Side-chain requirements of a nanobody interface with an alphaproteobacterial transposase

A tryptophan, with its broad indole ring, lies on a strand of the target, a transposase from Alphaproteobacteria (possibly a single domain of it). The site it belongs to combines nonpolar strand residues with a glutamine, several prolines and a few charged side chains.

The target sequence is: MSTRAQIAIQLGPEEWAHVYVHFDGYPAHMLPALARWKPEDILSAREIRQVTPEALDCFSPPRDPRILSRPTREFAHLYMWIGCQWVHVVPQADAPGV

The starting nanobody (VHH) is: QVQLQESGGGLVQPGGSLRLSCAASGDTFSIDKVGWYRQAPGHQRELVAVKVSEDISYYTESVKGRFTISRDNARKMVYLQMNSLKPEDTAVYYCNAITVRYRRRKLDINHYWGQGTQVTVSS

Here is the predicted structure of the unmutated complex.
């Protein structure tokens, strides 16, 4: 059972910020909760305990996002900003898409 | 700048298949992501697919399992394989290239577009 997640946001060529989410990282919670937040909000939070519609509940002090050359799933769930919306994504080779 | 040229559109019967191609030229090294959008008459342009990385592609729900986006960096080509086509897939399809830059807490996302290619699915 996985509740941890990351939100991956591209910053530029081969540069992806991975923002950690500690609680309730599964899609049924995350997608509705993320709807009001923009990528800049997530980047500003840097490290999140829980995303809710009312607040980004952040660690204090937050750690900086992990920067990787490509989006990488390190936990069960990965989210991205695509087409002006948040989407749940998985690596194509490892799991069926939903 | 980036220039995009689509091809491969046409008329096809329901259940048929079509492969769209997009040739990219110009400053192609600045492209971070590639995608396909579509626009039916009277509707807003909508996202169809994005090739996010070699391992990750995103598809809008209505095309999952039927459409496949691919990218050939050596040939500077982007493709959309469309299978099991339906009348509701009828639209002008646009190749899309995306550049992303983040500076001073601002995410600057820019889009480049092809001219579009018509896909018509009719019984």
């Amino acid at each position: 059972m996985s509740t941890r997640a990351q939100i991956a946001i591209q910053l530029g060529p081969e540069e992806w910020a991975h923002v950690y989410v500690h609680f309730d990282g599964y899609p049924a919670h995350m997608l509705p909760a993320l709807a009001r937040w923009k990528p800049e909000d997530i980047l500003s939070a840097r490290e999140i305990r829980q995303v809710t519609p009312e607040a980004l509940d952040c660690f204090s002090p937050p750690r900086d996002p992990r920067i990787l050359s490509r989006p990488t799933r390190e936990f069960a769930h990965l989210y991205m900003w695509i087409g002006c919306q948040w989407v749940h994504v998985v690596p194509q080779a490892d799991a069926p898409g939903v | 700048q980036v220039q995009l040229q689509e091809s491969g559109g046409g008329l096809v019967q329901p259940g048929g298949s079509l492969r769209l191609s997009c040739a990219a030229s110009g400053d192609t090294f600045s492209i971070d992501k590639v995608g396909w959008y579509r626009q039916a008459p009277g509707h807003q342009r909508e996202l169809v697919a994005v090739k996010v990385s070699e391992d990750i592609s995103y598809y809008t729900e209505s095309v999952k399992g039927r459409f496949t986006i691919s990218r050939d960096n050596a040939r500077k080509m982007v493709y959309l394989q469309m299978n099991s086509l339906k009348p509701e897939d009828t639209a002008v399809y646009y190749c899309n290239a995306i550049t992303v830059r983040y500076r001073r807490r601002k995410l600057d996302i820019n889009h480049y577009w092809g001219q579009g290619t018509q896909v018509t699915v009719s019984s």

Residues are numbered sequentially along each chain, without an antibody numbering scheme. All structures and effects described here come from computational prediction, and none has been confirmed by experiment.

In the starting model, the binder's CDR1 loop meets target Gln10, CDR2 covers a largely nonpolar surface that includes Trp16, Met80 and Ile82, and CDR3 spans Leu11 and the helix bearing Glu40. Each step mutates the parent sequence, meaning the best design up to that point.

Step 1. Mutating binder Ser53 to Asp, in CDR2, leaves predicted affinity about the same. Both side chains rest against target Pro71, and the new carboxylate forms no salt bridge with the neighbouring Arg70. The added charge appears to be merely tolerated, and Ser53 is retained.

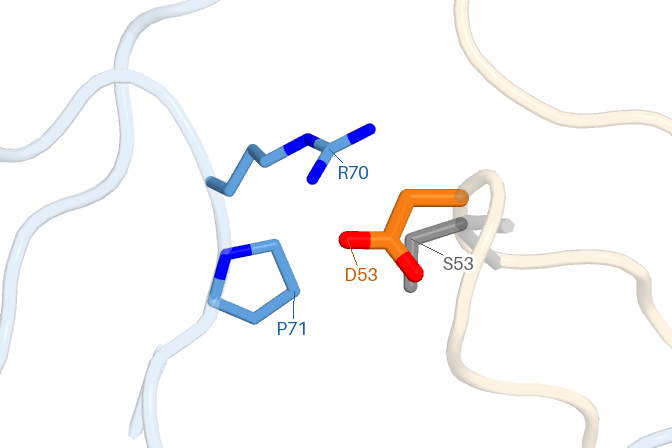
Ser53 to Asp beside target Arg70 and Pro71, with the old side chain in gray, the new one in orange and target residues in blue. Each close-up shows one of several predicted models, with close polar atoms joined by dashes; the discussion ignores those that don't recur across predictions.

Step 2. With Val100 to Lys in CDR3, the binder is predicted to bind far more weakly. Valine lies against target Gln10 and Leu11, whereas the lysine variant cannot be placed reliably on the target. A positive charge may be costly to accommodate so close to this strand, although no dependable structure supports that inference. The parent sequence stands.

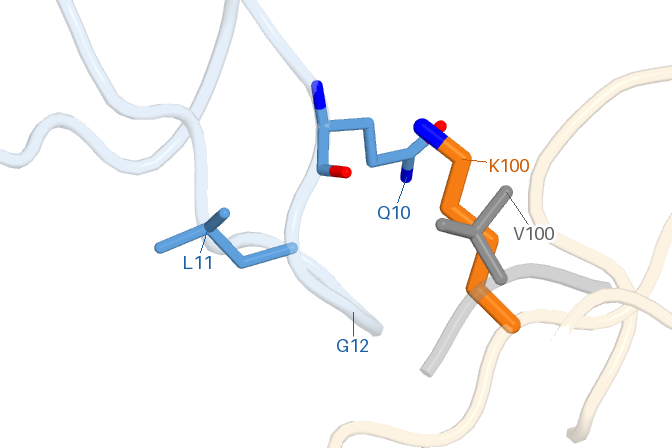
Val100 to Lys, with the variant laid onto the earlier design's pose, near target Gln10, Leu11 and Gly12.

Step 3. Lys33 to Arg in CDR1 is combined with Leu107 to Ile in CDR3, and computed binding goes up. Arginine preserves the hydrogen bond to target Gln10, while its flat guanidinium-tipped side chain also meets Trp16 and bonds to the backbone of Trp81. Isoleucine keeps the packing with target Pro39 and Glu40 and the backbone hydrogen bond to Glu40, and additionally reaches Leu43. Either mutation could account for the gain, and both are carried forward.

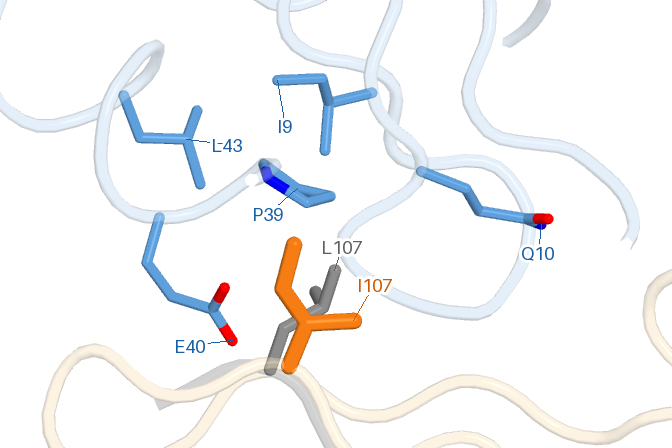
Leu107 to Ile, shown with target Pro39, Glu40 and Leu43.

Step 4. Tyr102 to Ala, in CDR3, is predicted to impair binding. The main-chain hydrogen bond with target Leu11 survives, as does some packing there, but alanine is too short to reach Leu43. The loss suggests that the aromatic ring contributes by bridging these two leucines, and tyrosine stays.

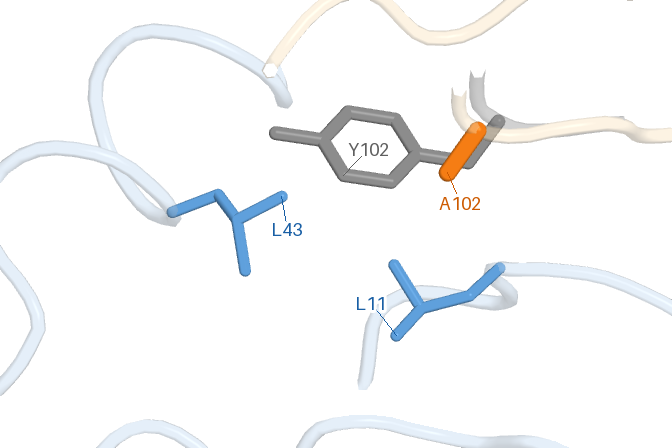
Tyr102 to Ala next to target Leu11 and Leu43.

Step 5. When Arg33 to Tyr in CDR1 accompanies Asp55 to Asn in CDR2, predicted affinity is much lower. In the parent sequence, Arg33 engages target Gln10, Trp16 and Trp81, and Asp55 forms a salt bridge with target Arg70. The variant gives up both charges and has no well-defined binding mode, so the damage cannot be assigned to either position. Neither mutation is kept.

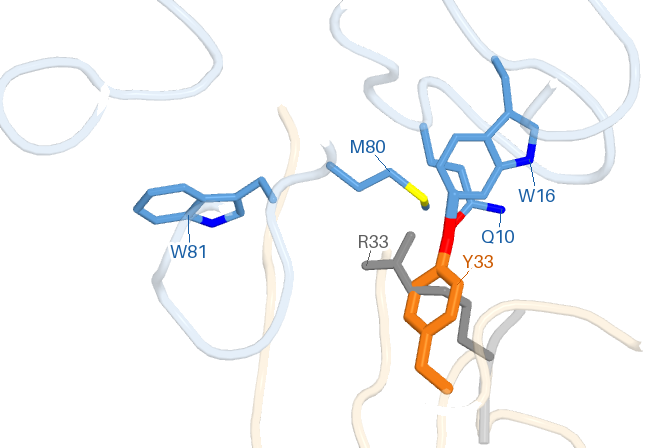
Arg33 to Tyr among target Gln10, Trp16, Met80 and Trp81.

Step 6. With Val100 to Gln in CDR3, the binder is predicted to bind more tightly. Glutamine gives up valine's contact with target Leu11 but stays against Gln10 and hydrogen bonds to its backbone. Binder Asp32 also regains a hydrogen bond to Gln10. A neutral amide plausibly satisfies the strand's polar groups without the charge that lysine brings. Gln100 joins Arg33 and Ile107 in the parent sequence.

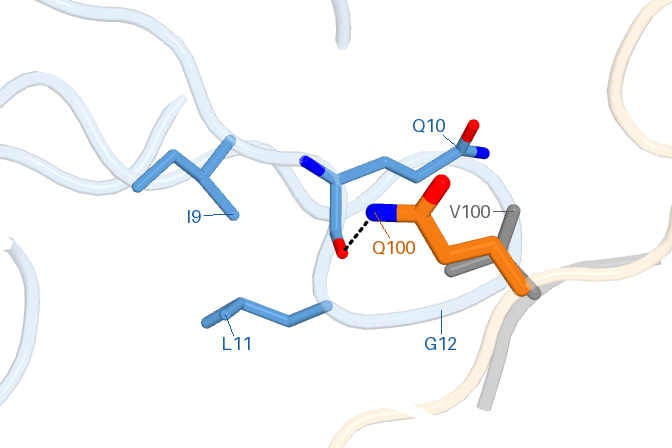
Val100 to Gln alongside target Ile9, Gln10, Leu11 and Gly12.

Step 7. Ile56 to Leu in CDR2 and Tyr102 to Ile in CDR3 are together predicted to be very harmful. Ile56 nestles among target Pro71, Met80, Val89 and Pro91, of which leucine retains only Pro71. Ile102 merely grazes target Leu11, losing the main-chain hydrogen bond and the Leu43 contact. The whole binder shifts, with its Ser57 bonding to target Val90 and Gln92 while its Arg33 and Val52 leave Trp16. Shape thus seems to matter beyond hydrophobicity at one or both positions, and the pair is discarded.

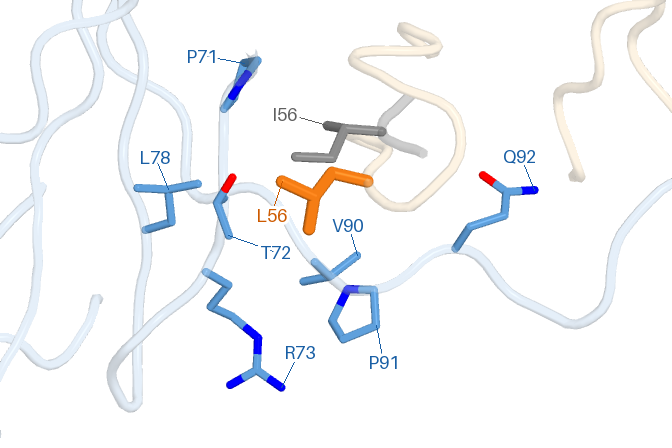
Ile56 to Leu, with target residues including Pro71, Leu78, Val90 and Pro91.

Step 8. Changing Ile109 to Tyr in CDR3 makes computed binding go down. Isoleucine only brushes target Trp81, and the larger ring makes similarly marginal contact with Trp81 and Pro39. Binder Ile107 even gains packing against Pro39, so the contacts do not explain the decline. Ile109 remains.

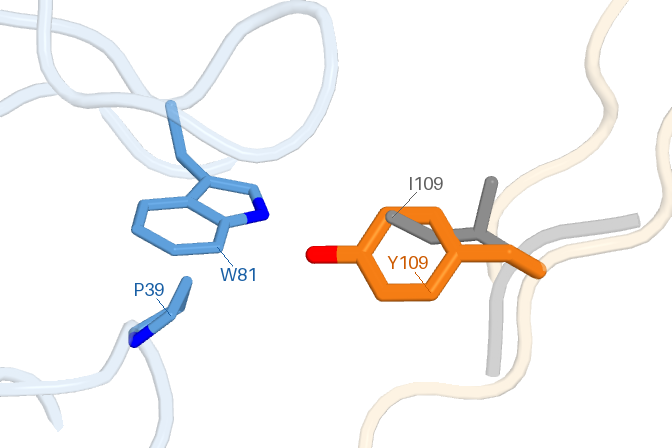
Ile109 to Tyr near target Pro39 and Trp81.

Step 9. Ser53 to Ile, in CDR2, is predicted to be harmless but brings no advantage. Isoleucine touches target Arg70 as well as Pro71. Elsewhere, however, binder Arg33 loses target Trp16, and binder Ile56 loses Met80 and Val89. The local gain may be offset by looser packing nearby, and the parent sequence is unchanged.

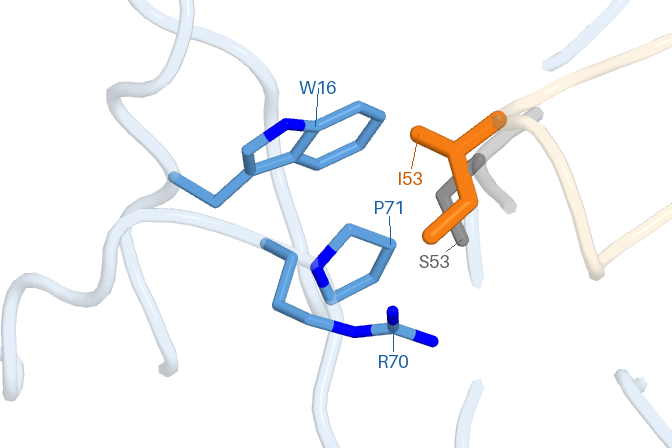
Ser53 to Ile with target Trp16, Arg70 and Pro71.

Step 10. Pairing Val52 to His in CDR2 with Arg101 to Asn in CDR3 is predicted to impair binding severely. Valine ordinarily sits against target Trp16 and Met80, and arginine against Pro13, but no trustworthy complex emerges for the variant. A polar ring may fit the nonpolar patch poorly, or asparagine may be too short to replace arginine. The two causes cannot be separated, and both mutations are dropped.

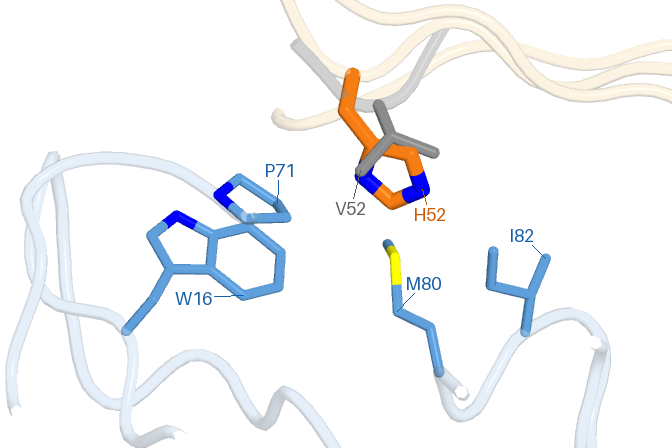
Val52 to His amid target Trp16, Pro71, Met80 and Ile82.

Step 11. For Lys51 to Met with Ser53 to Met, both in CDR2, predicted affinity is far lower. Position 51 has no persistent target contact before or after, while Met53 trades target Pro71 for Arg70. Binder Asp32 and Arg33 gain hydrogen bonds to the target backbone at Glu14 and Trp81 respectively, but Asp32 stops packing against Gln10, and binder Ile107 exchanges Leu43 for Pro39. Since position 53 accepts other residues, Lys51 may support the loop's shape, though this is not tested alone. The variant is set aside.

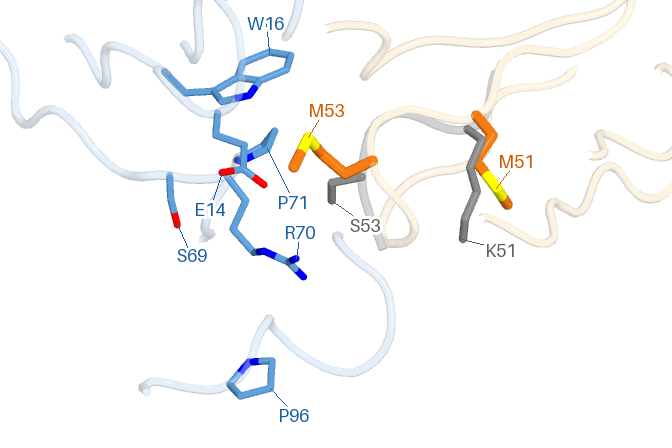
Ser53 to Met and Lys51 to Met, with target residues including Glu14, Trp16, Arg70 and Pro71.

Step 12. After mutation of Asp55 to Tyr in CDR2, computed binding is essentially level. The salt bridge to target Arg70 gives way to packing against Arg70, Asp94 and Ala95, along with a main-chain hydrogen bond to Gln92. The ion pair therefore appears replaceable when other contacts compensate. With no clear gain, Asp55 is kept.

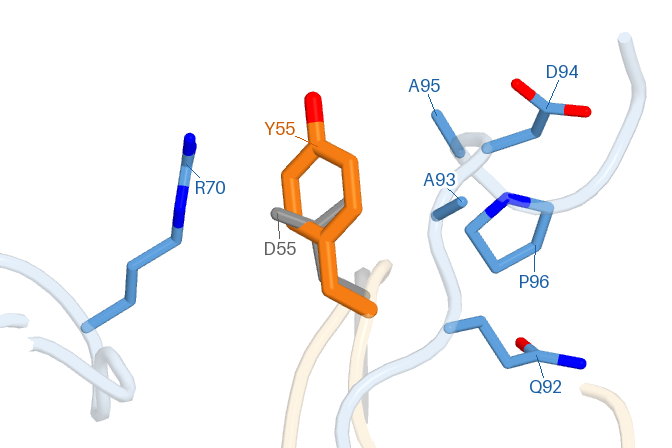
Asp55 to Tyr beside target Arg70 and the stretch from Gln92 to Pro96.

Step 13. A binder carrying Tyr58 to Met in CDR2 and Arg101 to Tyr in CDR3 is predicted to bind much more weakly. In the parent sequence, the Tyr58 ring covers target Ile82 and Val87, and Arg101 lies on Pro13. The variant's placement is too uncertain to show what becomes of either contact, and it is not taken forward.

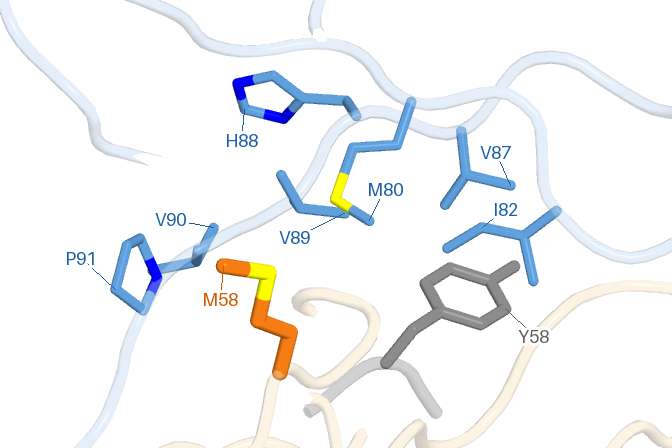
Tyr58 to Met, with target residues including Met80, Ile82, Val87 and Val89.

Step 14. On its own, Arg101 to Tyr is predicted to be strongly harmful. Yet the ring touches more of the target, adding Gln10 and Gly12 to Pro13. Binder Val52 and Tyr59 also pick up target Pro71 and Gln92 respectively, while binder Ile107 loses Leu43. These changes do not readily explain so large a fall, which may reflect a need for arginine's charge or flexibility. The mutation could suffice to explain step 13, leaving the effect of Met58 unknown. Arg101 stays.

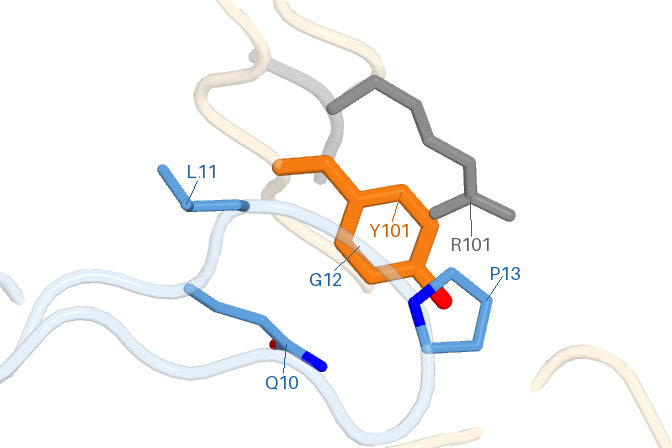
Arg101 to Tyr along target Gln10, Leu11, Gly12 and Pro13.

Step 15. With Lys106 to Tyr in CDR3, predicted affinity is lower. Both residues make only glancing contact with target Glu40, so direct contacts offer no explanation. Lysine might provide a longer-range attraction to that carboxylate, and it remains in the parent sequence.

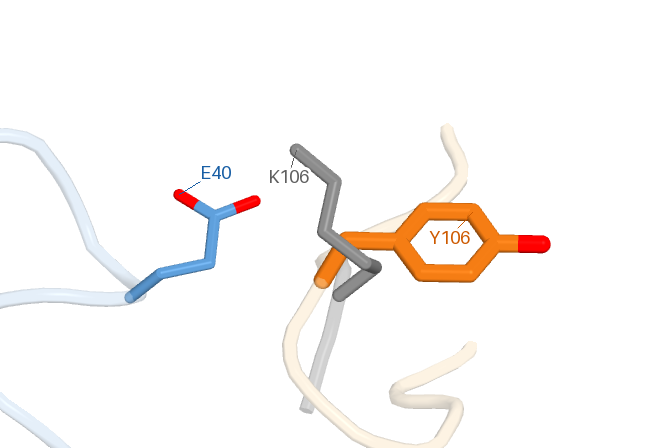
Lys106 to Tyr near target Glu40.

Step 16. Val52 to Tyr in CDR2 is made together with Arg101 to Val in CDR3, and computed binding goes down sharply. The parent residues contact target Trp16 and Met80, and Pro13, respectively, whereas the variant finds no convincing orientation. As in step 10, a larger residue at position 52 coincides with the loss of Arg101, so crowding near Trp16 is possible but unproven. Neither mutation is adopted.

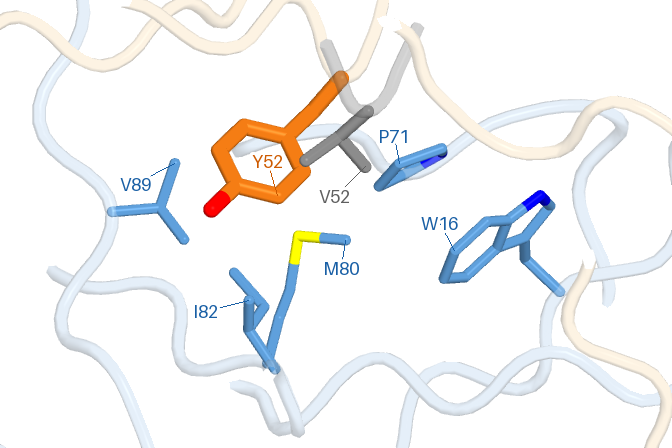
Val52 to Tyr among target Trp16, Pro71, Met80, Ile82 and Val89.

Step 17. Arg105 to Lys, in CDR3, is predicted to be neutral. Arginine skims target Glu40 and Ser44, and lysine skims Glu40 alone. This fits a peripheral position where the shape of a positive side chain matters little. The parent sequence keeps Arg105.

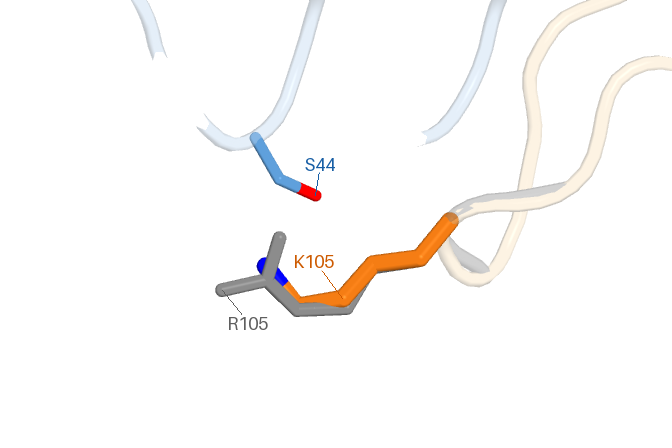
Arg105 to Lys, shown with target Ser44.

Step 18. Mutating Tyr58 to Trp in CDR2 has little effect on predicted affinity. The indole holds target Val87 but loses Ile82, and binder Ile107 slips off target Leu43. A different aromatic ring apparently serves about as well despite these losses, and Tyr58 is retained.

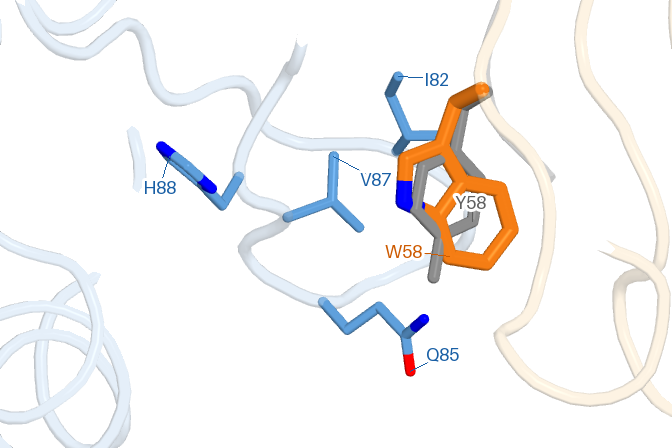
Tyr58 to Trp beside target Ile82, Gln85, Val87 and His88.

The best design overall is the one reached in step 6. It carries Lys33 to Arg, Val100 to Gln and Leu107 to Ile, and it is predicted to bind more tightly than the starting nanobody, through a confidently modelled interface.

Its sequence is: QVQLQESGGGLVQPGGSLRLSCAASGDTFSIDRVGWYRQAPGHQRELVAVKVSEDISYYTESVKGRFTISRDNARKMVYLQMNSLKPEDTAVYYCNAITQRYRRRKIDINHYWGQGTQVTVSS

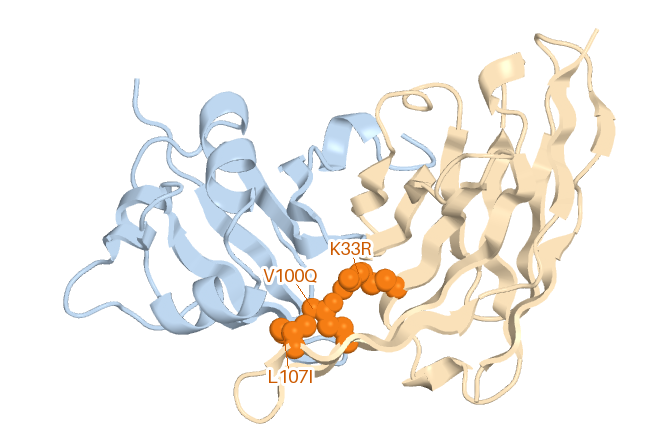
The whole final complex, with the target in pale blue, the binder in pale orange and the side chains that differ from the start as orange spheres.

The predictions favor a binder that offers hydrogen bonds to the target strand around Gln10 and Leu11. Binder Asp32, Arg33 and Gln100 converge on Gln10, and the neutral amide at position 100 is the only gain traced to a single mutation. Binder Tyr102 pairs its backbone with Leu11 and extends its ring to Leu43, where the branched Ile107 also meets the helix. Arg33 and Ile107 are supported only as a pair.

On the nonpolar surface, the models favor compact, branched side chains at binder positions 52 and 56, against target Trp16, Met80 and Val89, although the evidence comes from double mutations. Either tyrosine or tryptophan serves at position 58. Positions 53, 55 and 105 accept some variation without predicted benefit.

The changes to avoid in the binder, according to the predictions, are lysine at 100, alanine at 102, and tyrosine at 101, 106 or 109. Every variant lacking Arg101 has much lower predicted affinity, and the paired methionines at 51 and 53 fare similarly. Across this site, matching polarity and shape appears to count for more than adding bulk.